# A minibinder against indolepyruvate oxidoreductase subunit IorB

The binder covers a surface of bacterial indolepyruvate oxidoreductase subunit IorB where a glycine-rich loop runs into a helix, flanked by strands and by loops carrying charged side chains. The 71-residue minibinder meets this surface with its first and third helices.

Target sequence: MSVFNVVIVGVGGQGVLLTSKIIAETALEQGLDVKQSEVHGMAQRGGSVISHVRFGKKVYSPIVSEGDADLLIGFEPLETARYIHYLKKDGIVVYNTYRISSITVSIGAEKYPDDIDKIIKENAKKVYPLDGTKLAVEAGDKRTLNIVLLGAALKYLPLNKNVVLKAIESSVKGKALEINKKAFELGLELFKNAK

Starting binder: QLEELERKYKRAFYLFDEDKKAFLKYAEELIKWIREYMEKGIVKAGTIEYDYFQEYLMMIFMIYFYEKAEQ

Predicted complex (target, then binder):
């Protein structure tokens, strides 16, 4: 079995790391070899967060090489564009379209391009944008953005839905779990019939 | 630090199922502990460990908030 490479990017605090952990735990539960690595971005506080998750029959390194990502999950559009060079030629991008000003943008060190969504589409063949933040609010809590994006990305992950759900259940309890399950289903439904 | 955070989070999970009142008290203390470590710089802003603290804070606060509202 060839190695499947996922790169997950966003701004600190969005749930990038927990989403990466859920994917890794799911792959491990499915009997796959798994390695993951976290890479901090350019800004110190509230800056870029990049996580690499690789799984397959045998994985020798936790690092996804540039141009090798099968799937890029973007929590924030500028961060998605910043790291799209990880994506392989026929790789898939699933990204949240809600913009967050990073520290570098907020202090004027970096400008947020008005046409960021066009830039992303010009740099990948298979791009699936969603307003995951809006869907998280619809689920009941904007803090479930990471689970919305996981649900939306699942169509493009070689992972079993029910095993993913078990990994989510191991991470959250009570009414918070009910909201996270709703968030997961909203993400799943969004691209269910996409070509 | 991350290992201890993860152990404390798992303990909160256990208490949630065993004793909801104990859970609420423990979760309040865990939230304060996480915030203190971040605010005092024991876990430094700009590190992966800090990002994990932010994400676990988000998770424990969500569980706590909705459970507290049922009281």
């Amino acid at each position: 079995m060839s190695v499947f490479n996922v790169v997950i990017v966003g701004v600190g605090g969005q749930g990038v790391l927990l989403t990466s952990k859920i994917i890794a735990e799911t792959a491990l539960e499915q009997g796959l070899d798994v390695k993951q690595s976290e890479v901090h971005g350019m800004a110190q506080r509230g800056g870029s967060v990049i996580s690499h998750v690789r799984f397959g029959k045998k994985v020798y390194s936790p690092i996804v090489s540039e141009g090798d990502a099968d799937l890029l999950i973007g929590f924030e559009p500028l961060e998605t564009a910043r790291y799209i060079h990880y994506l392989k030629k026929d790789g898939i991008v699933v990204y949240n379209t809600y913009r967050i000003s990073s520290i570098t943008v907020s202090i004027g060190a970096e400008k947020y391009p008005d046409d960021i969504d066009k830039i992303i589409k010009e740099n990948a063949k298979k791009v699936y944008p969603l307003d995951g933040t809006k869907l998280a609010v619809e689920a009941g809590d904007k803090r479930t953005l990471n689970i919305v994006l996981l649900g939306a990305a699942l169509k493009y992950l070689p992972l079993n839905k029910n095993v993913v759900l078990k990994a989510i259940e191991s991470s959250v309890k009570g009414k918070a779990l009910e909201i996270n399950k709703k968030a997961f289903e909203l993400g799943l439904e969004l691209f269910k019939n996409a070509k | 630090q991350l290992e201890e955070l993860e152990r404390k989070y798992k303990r909160a999970f256990y208490l949630f199922d065993e004793d909801k009142k104990a859970f609420l008290k423990y979760a309040e203390e865990l939230i304060k502990w996480i915030r203190e470590y971040m605010e005092k710089g024991i876990v430094k802003a700009g590190t992966i460990e800090y990002d994990y603290f932010q994400e676990y804070l988000m998770m424990i606060f969500m569980i706590y908030f909705y459970e507290k509202a049922e009281q």

Each binding outcome rests on a computed assessment of a predicted structure, and neither is measured. Every trial modifies the best design so far, called the incumbent.

## The helix after the glycine-rich loop and its surroundings

Trial 1 makes Y56W in the binder's third helix, where Tyr56 lies against target Leu18 and hydrogen-bonds to target Lys21. The substitution is predicted to be severely damaging. No reliable pose emerges, so the explanation is an inference: tryptophan lacks the hydroxyl and may be too broad for this site.

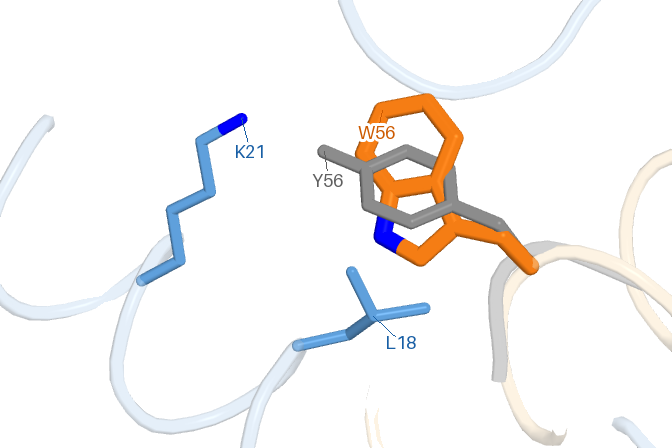
Y56W is overlaid on the incumbent's pose, with the old side chain in gray, the new one in orange, and target Leu18 and Lys21 in blue. Throughout, dashed lines are the polar contacts of just the one model drawn; some don't hold up in repeat predictions, and the text doesn't count them.

Trial 2 combines Y9T and Y52F. Binder Tyr9, in the first helix, hydrogen-bonds to the backbone of target Ser171, while Tyr52, in the third, touches target Leu17 and hydrogen-bonds to Glu38. The pair comes out far behind in the prediction and has no dependable placement. Threonine is probably too short to reach and phenylalanine has no hydroxyl, so either lost bond could matter.

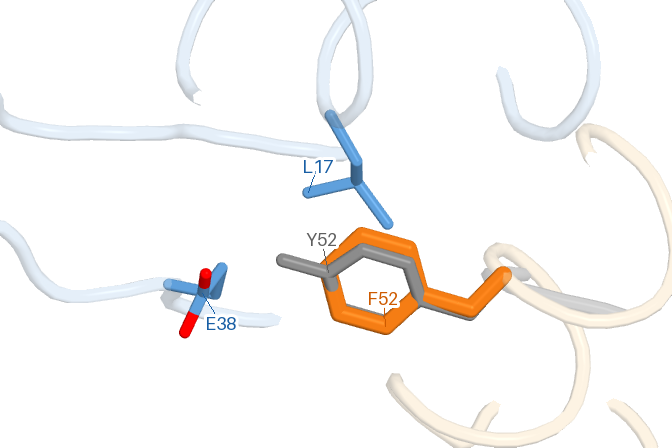
Y52F is overlaid on the incumbent's pose beside target Leu17 and Glu38.

Trial 3 introduces I48E and F61E along the third helix. Binder Ile48 rests on target Glu38 and His40, and binder Phe61 on target Arg143. This variant is predicted to bind more tightly, and both substitutions carry forward.

The new contacts do not explain the gain well. Binder Glu48 sits close to the similarly charged target Glu38, and binder Glu61 only grazes target Arg143. Elsewhere, binder Gln54 picks up target Gly12, while binder Phe13 leaves target Ser170. Glutamate may simply suit these positions if they are partly exposed to water.

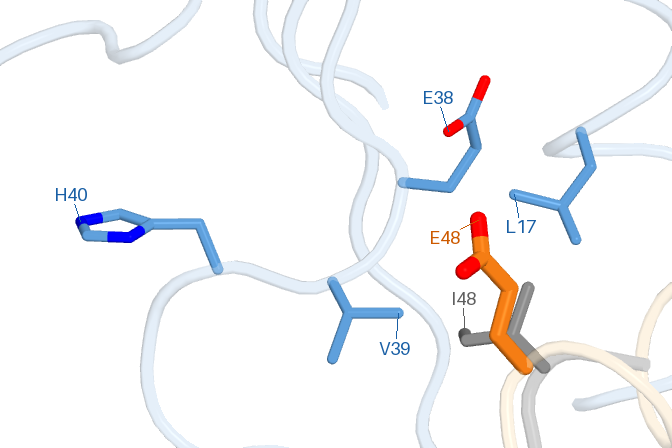
I48E is shown with target Leu17, Glu38, Val39 and His40.

Trial 4 pairs Y56I with E61R, replacing the tyrosine at target Leu18 and Lys21 and the glutamate near target Arg143. Predicted binding is much weaker, with no trustworthy pose. Isoleucine cannot supply the tyrosine's hydrogen bond, and arginine may repel target Arg143. The first explanation agrees with trial 1, though the two effects are not separated here.

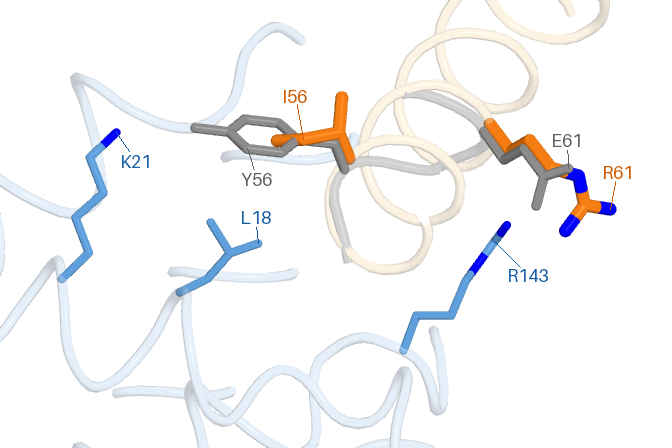
Y56I and E61R are overlaid on the incumbent's pose with target Leu18, Lys21 and Arg143.

## The target loops bearing Arg143 and Lys173

Trial 5 makes M58Y and Y66L in the third helix. Binder Met58 leans on target Arg143. Binder Tyr66 hydrogen-bonds to target Asp141 and the Gly140 backbone, and lies against target Lys175, Ala176 and Ile179. Together the substitutions are predicted to be highly damaging.

Leu66 keeps the packing on those last three residues but loses the hydrogen bonds. Tyr58 reaches target Gly13 and Gln14 and bonds to the Arg143 backbone. Added contacts evidently do not guarantee a better prediction: the ring may crowd the glycine-rich loop, or the losses at binder position 66 may contribute.

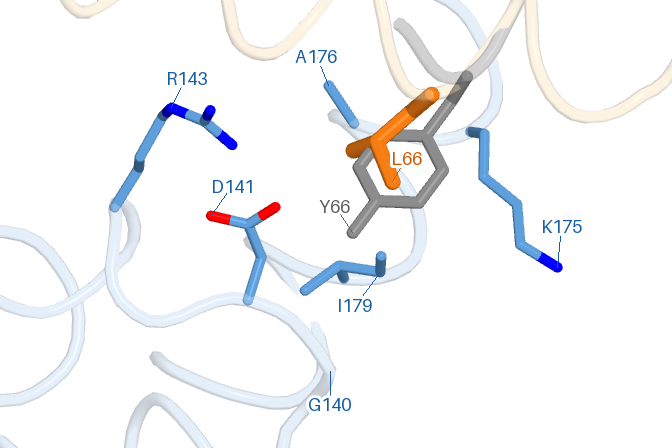
Y66L is shown among target Gly140, Asp141, Arg143, Lys175, Ala176 and Ile179.

Trial 6 brings F13E and D51R. Binder Phe13, in the first helix, covers target Ser171, Val172 and Lys173, and Asp51, in the third, touches target Val49. The variant falls far behind in the prediction and cannot be placed reliably. A charge replacing a hydrophobic contact could be responsible, as could the bulk and reversed charge of Arg51.

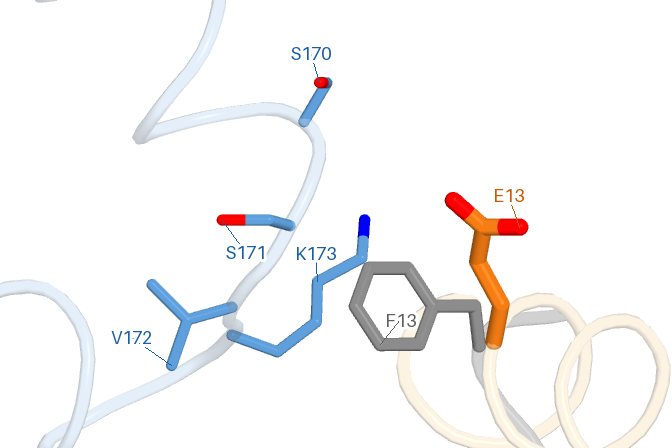
F13E is overlaid on the incumbent's pose beside target Ser170, Ser171, Val172 and Lys173.

Trial 7 makes F13L alone, exchanging the same ring over target Ser171 to Lys173 for a smaller hydrophobic group. The substitution is predicted to be advantageous and joins the incumbent. Leu13 keeps target Ser171 and Lys173 but gives up Val172. Binder Glu6 gains a salt bridge to target Lys21, binder Asp51 approaches the negative target Glu38, and binder Gln54 leaves target Gly13. These scattered changes suggest that leucine lets the binder settle a little differently.

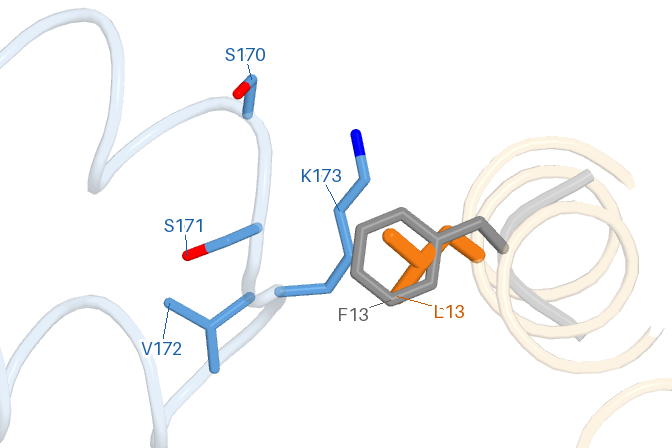
F13L is shown against target Ser170, Ser171, Val172 and Lys173.

Trial 8 tests D17W in the first helix, where Asp17 touches target Lys173 and forms a salt bridge with it. The variant is predicted to bind far more weakly, and its position on the target is uncertain. Losing the charge pair is a likely cause, although the large indole may also fit poorly.

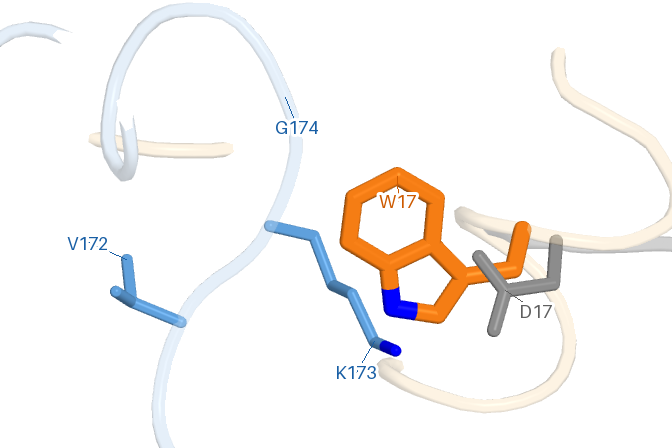
D17W is overlaid on the incumbent's pose near target Val172, Lys173 and Gly174.

## The surface beneath the binder's third helix

Trial 9 combines Y52D and M58D. In the incumbent, Tyr52 contacts target Leu17 and Met58 contacts target Arg143. The pair comes out behind in the prediction. Each aspartate keeps its predecessor's partner, but Asp58 forms no salt bridge, and binder Tyr56 loses its bond to target Lys21. Short, charged side chains probably cover these surfaces less well than the larger, uncharged originals.

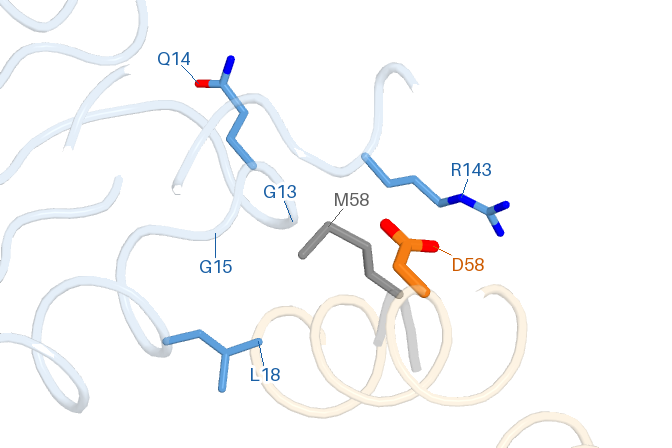
M58D is shown with target Gly13, Gln14, Gly15, Leu18 and Arg143.

Trial 10 makes K8M and Y66V. Binder Lys8, in the first helix, has no consistent target contact, whereas Tyr66 bonds to target Gly140 and Asp141 and touches Lys175, Ala176 and Ile179. The substitutions are predicted to be tolerated, with no clear change, so the incumbent stays.

Met8 finds no steady partner, and Val66 retains only target Lys175 and Ile179. Among other shifts, binder Ile63 gains target Ala176 and binder Glu67 bonds to the target Lys175 backbone, perhaps compensating. The tyrosine's hydrogen bonds thus appear dispensable, which casts suspicion on M58Y in trial 5 without proving it responsible.

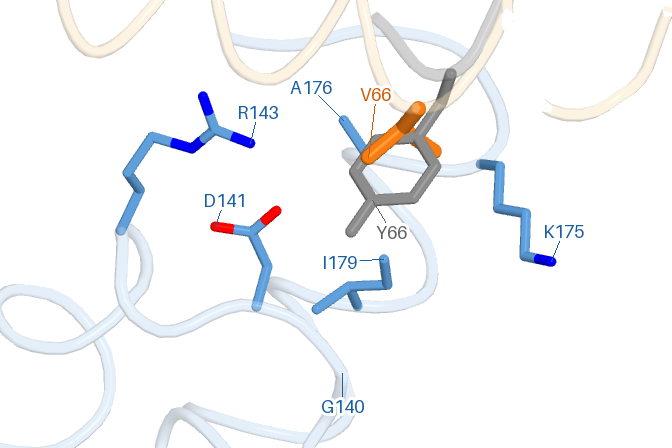
Y66V is shown among target Gly140, Asp141, Arg143, Lys175, Ala176 and Ile179.

Trial 11 introduces F65N, replacing a binder ring that just brushes target Arg143. Predicted binding weakens. Asn65 is equally peripheral, so local contacts offer little explanation. Farther away, binder Met62 gains target Ile179 and binder Tyr56 again loses its bond to target Lys21, suggesting an indirect effect on how the helix sits.

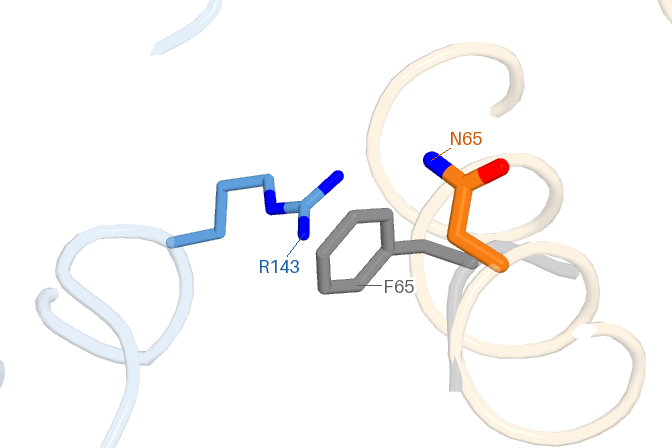
F65N is shown beside target Arg143.

Trial 12 pairs E55R with I63V. Binder Glu55 hydrogen-bonds to the backbone of target Gly15, Val16, Leu17 and Leu18, and binder Ile63 rests on target Val172. The prediction puts this variant far behind, without a credible pose. The first turn of a helix exposes backbone NH groups that suit a carboxylate, and arginine cannot accept their hydrogen bonds. E55R is therefore the likelier cause, though I63V is not tested alone.

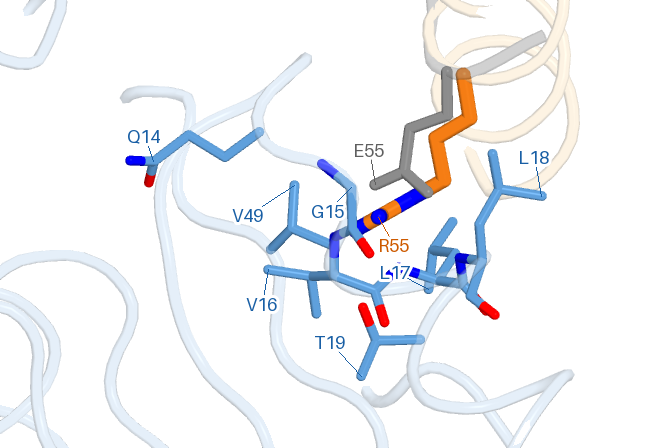
E55R is overlaid on the incumbent's pose with target Gln14 through Thr19 and Val49.

Trial 13 makes F65E and Y66W. Binder Phe65 skims target Arg143, while Tyr66 spans from target Gly140 and Asp141 to Lys175, Ala176 and Ile179. The pair comes out ahead in the prediction and is carried forward.

Glu65 forms a salt bridge with target Arg143. Trp66 hydrogen-bonds to target Asp141 and covers Lys175 and Ile179, but loses the Gly140 bond. The new charge pair is a plausible source of the gain, since the neutral asparagine of trial 11 cannot make it, but tryptophan may contribute too.

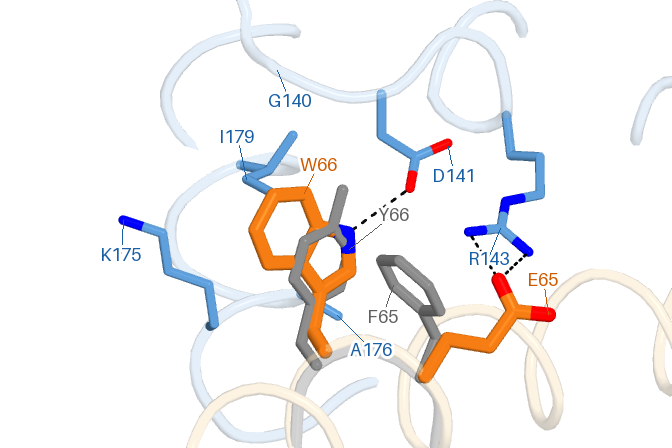
F65E and Y66W are shown with target Gly140, Asp141, Arg143, Lys175, Ala176 and Ile179.

## The edge around target His40 and Val49

Trial 14 places T47Q in the binder loop before the third helix, where threonine makes only glancing contact with target His40. Predicted binding is essentially unchanged, and the substitution is not kept. Glutamine also just grazes that histidine, so its extra reach apparently finds no useful partner.

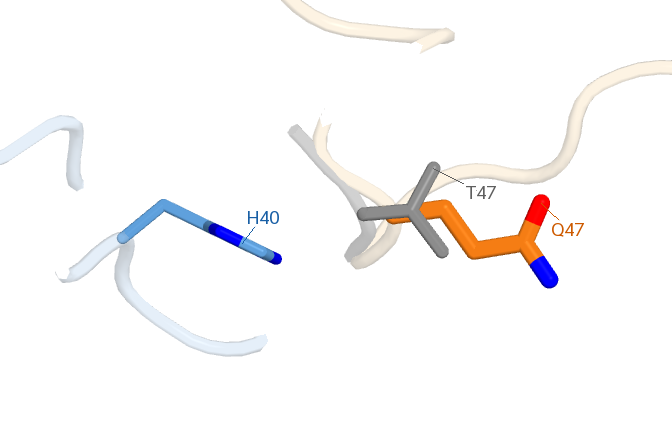
T47Q is shown near target His40.

Trial 15 combines G46S, in the same loop, with E61V. Binder Gly46 scarcely reaches target His40, and binder Glu61 is similarly marginal at target Arg143. The pair comes out level in the prediction, leaving the incumbent in place. Ser46 brushes target His40, Ala43 and Gln44, Val61 remains peripheral, and binder Met62 loses target Thr144. A negative charge at binder position 61 seems unnecessary.

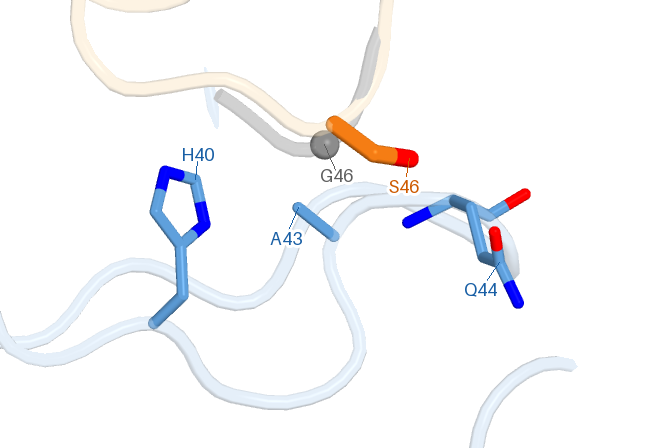
G46S is shown with target His40, Ala43 and Gln44.

Trial 16 makes L13E and D51N. Binder Leu13 lies on target Ser171 and Lys173, and binder Asp51 touches target Val49 near the negative Glu38. The combination is predicted to be strongly damaging.

Glu13 touches only target Lys173, without a salt bridge, and Asn51 makes faint contacts with target Leu17, Ala43 and Val49. The bridge from binder Glu6 to target Lys21 disappears. As in trial 6, glutamate may be a poor replacement for a hydrophobic group at binder position 13, but both trials also remove Asp51, so the cause remains open.

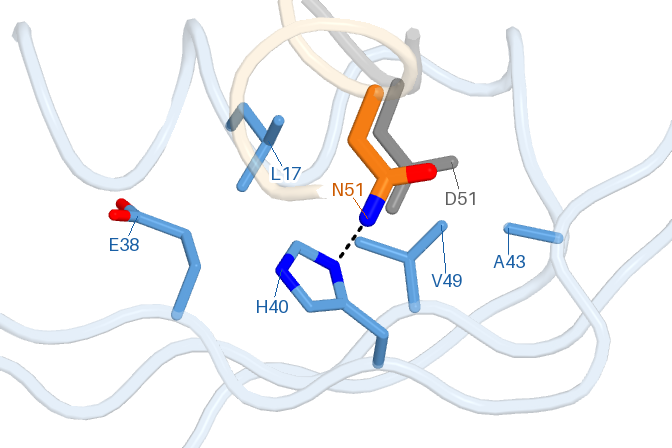
D51N is shown among target Leu17, Glu38, His40, Ala43 and Val49.

## The whole interface

The best design is that of trial 13, carrying F13L, I48E, F61E, F65E and Y66W. It is predicted to bind much more tightly than the start, and its interface is modelled with confidence.

Final binder: QLEELERKYKRALYLFDEDKKAFLKYAEELIKWIREYMEKGIVKAGTEEYDYFQEYLMMIEMIYEWEKAEQ

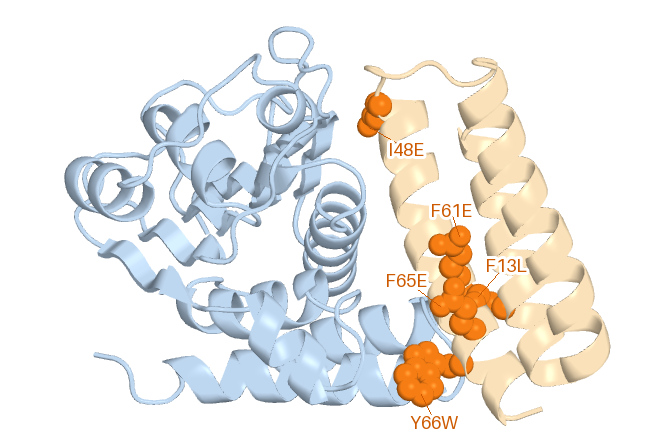
The final complex shows the target in pale blue and the binder in pale orange, with side chains that differ from the start as orange spheres.

The predictions favor a binder centred on Glu55, whose carboxylate meets the backbone at the start of the target's Val16 helix, and Tyr56, which reaches target Leu18 and Lys21. Binder Met58, Met59, Met62 and Ile63 supply the surrounding packing, although Met59 and Met62 are never varied. On the first helix, leucine is preferred to phenylalanine at position 13, and Asp17 pairs with target Lys173. Near the binder's end, the favored combination is an acid at 65 facing target Arg143 and tryptophan at 66 over target Lys175 and Ile179. Binder positions 8, 46, 47 and 61 appear to allow some variation.

The predictions disfavor tryptophan at binder positions 17 and 56 and asparagine at 65. With less certainty, because the substitutions come in pairs, they also argue against arginine at 55, glutamate at 13, replacing Asp51 or Met58, and removing Tyr9 and Tyr52 together.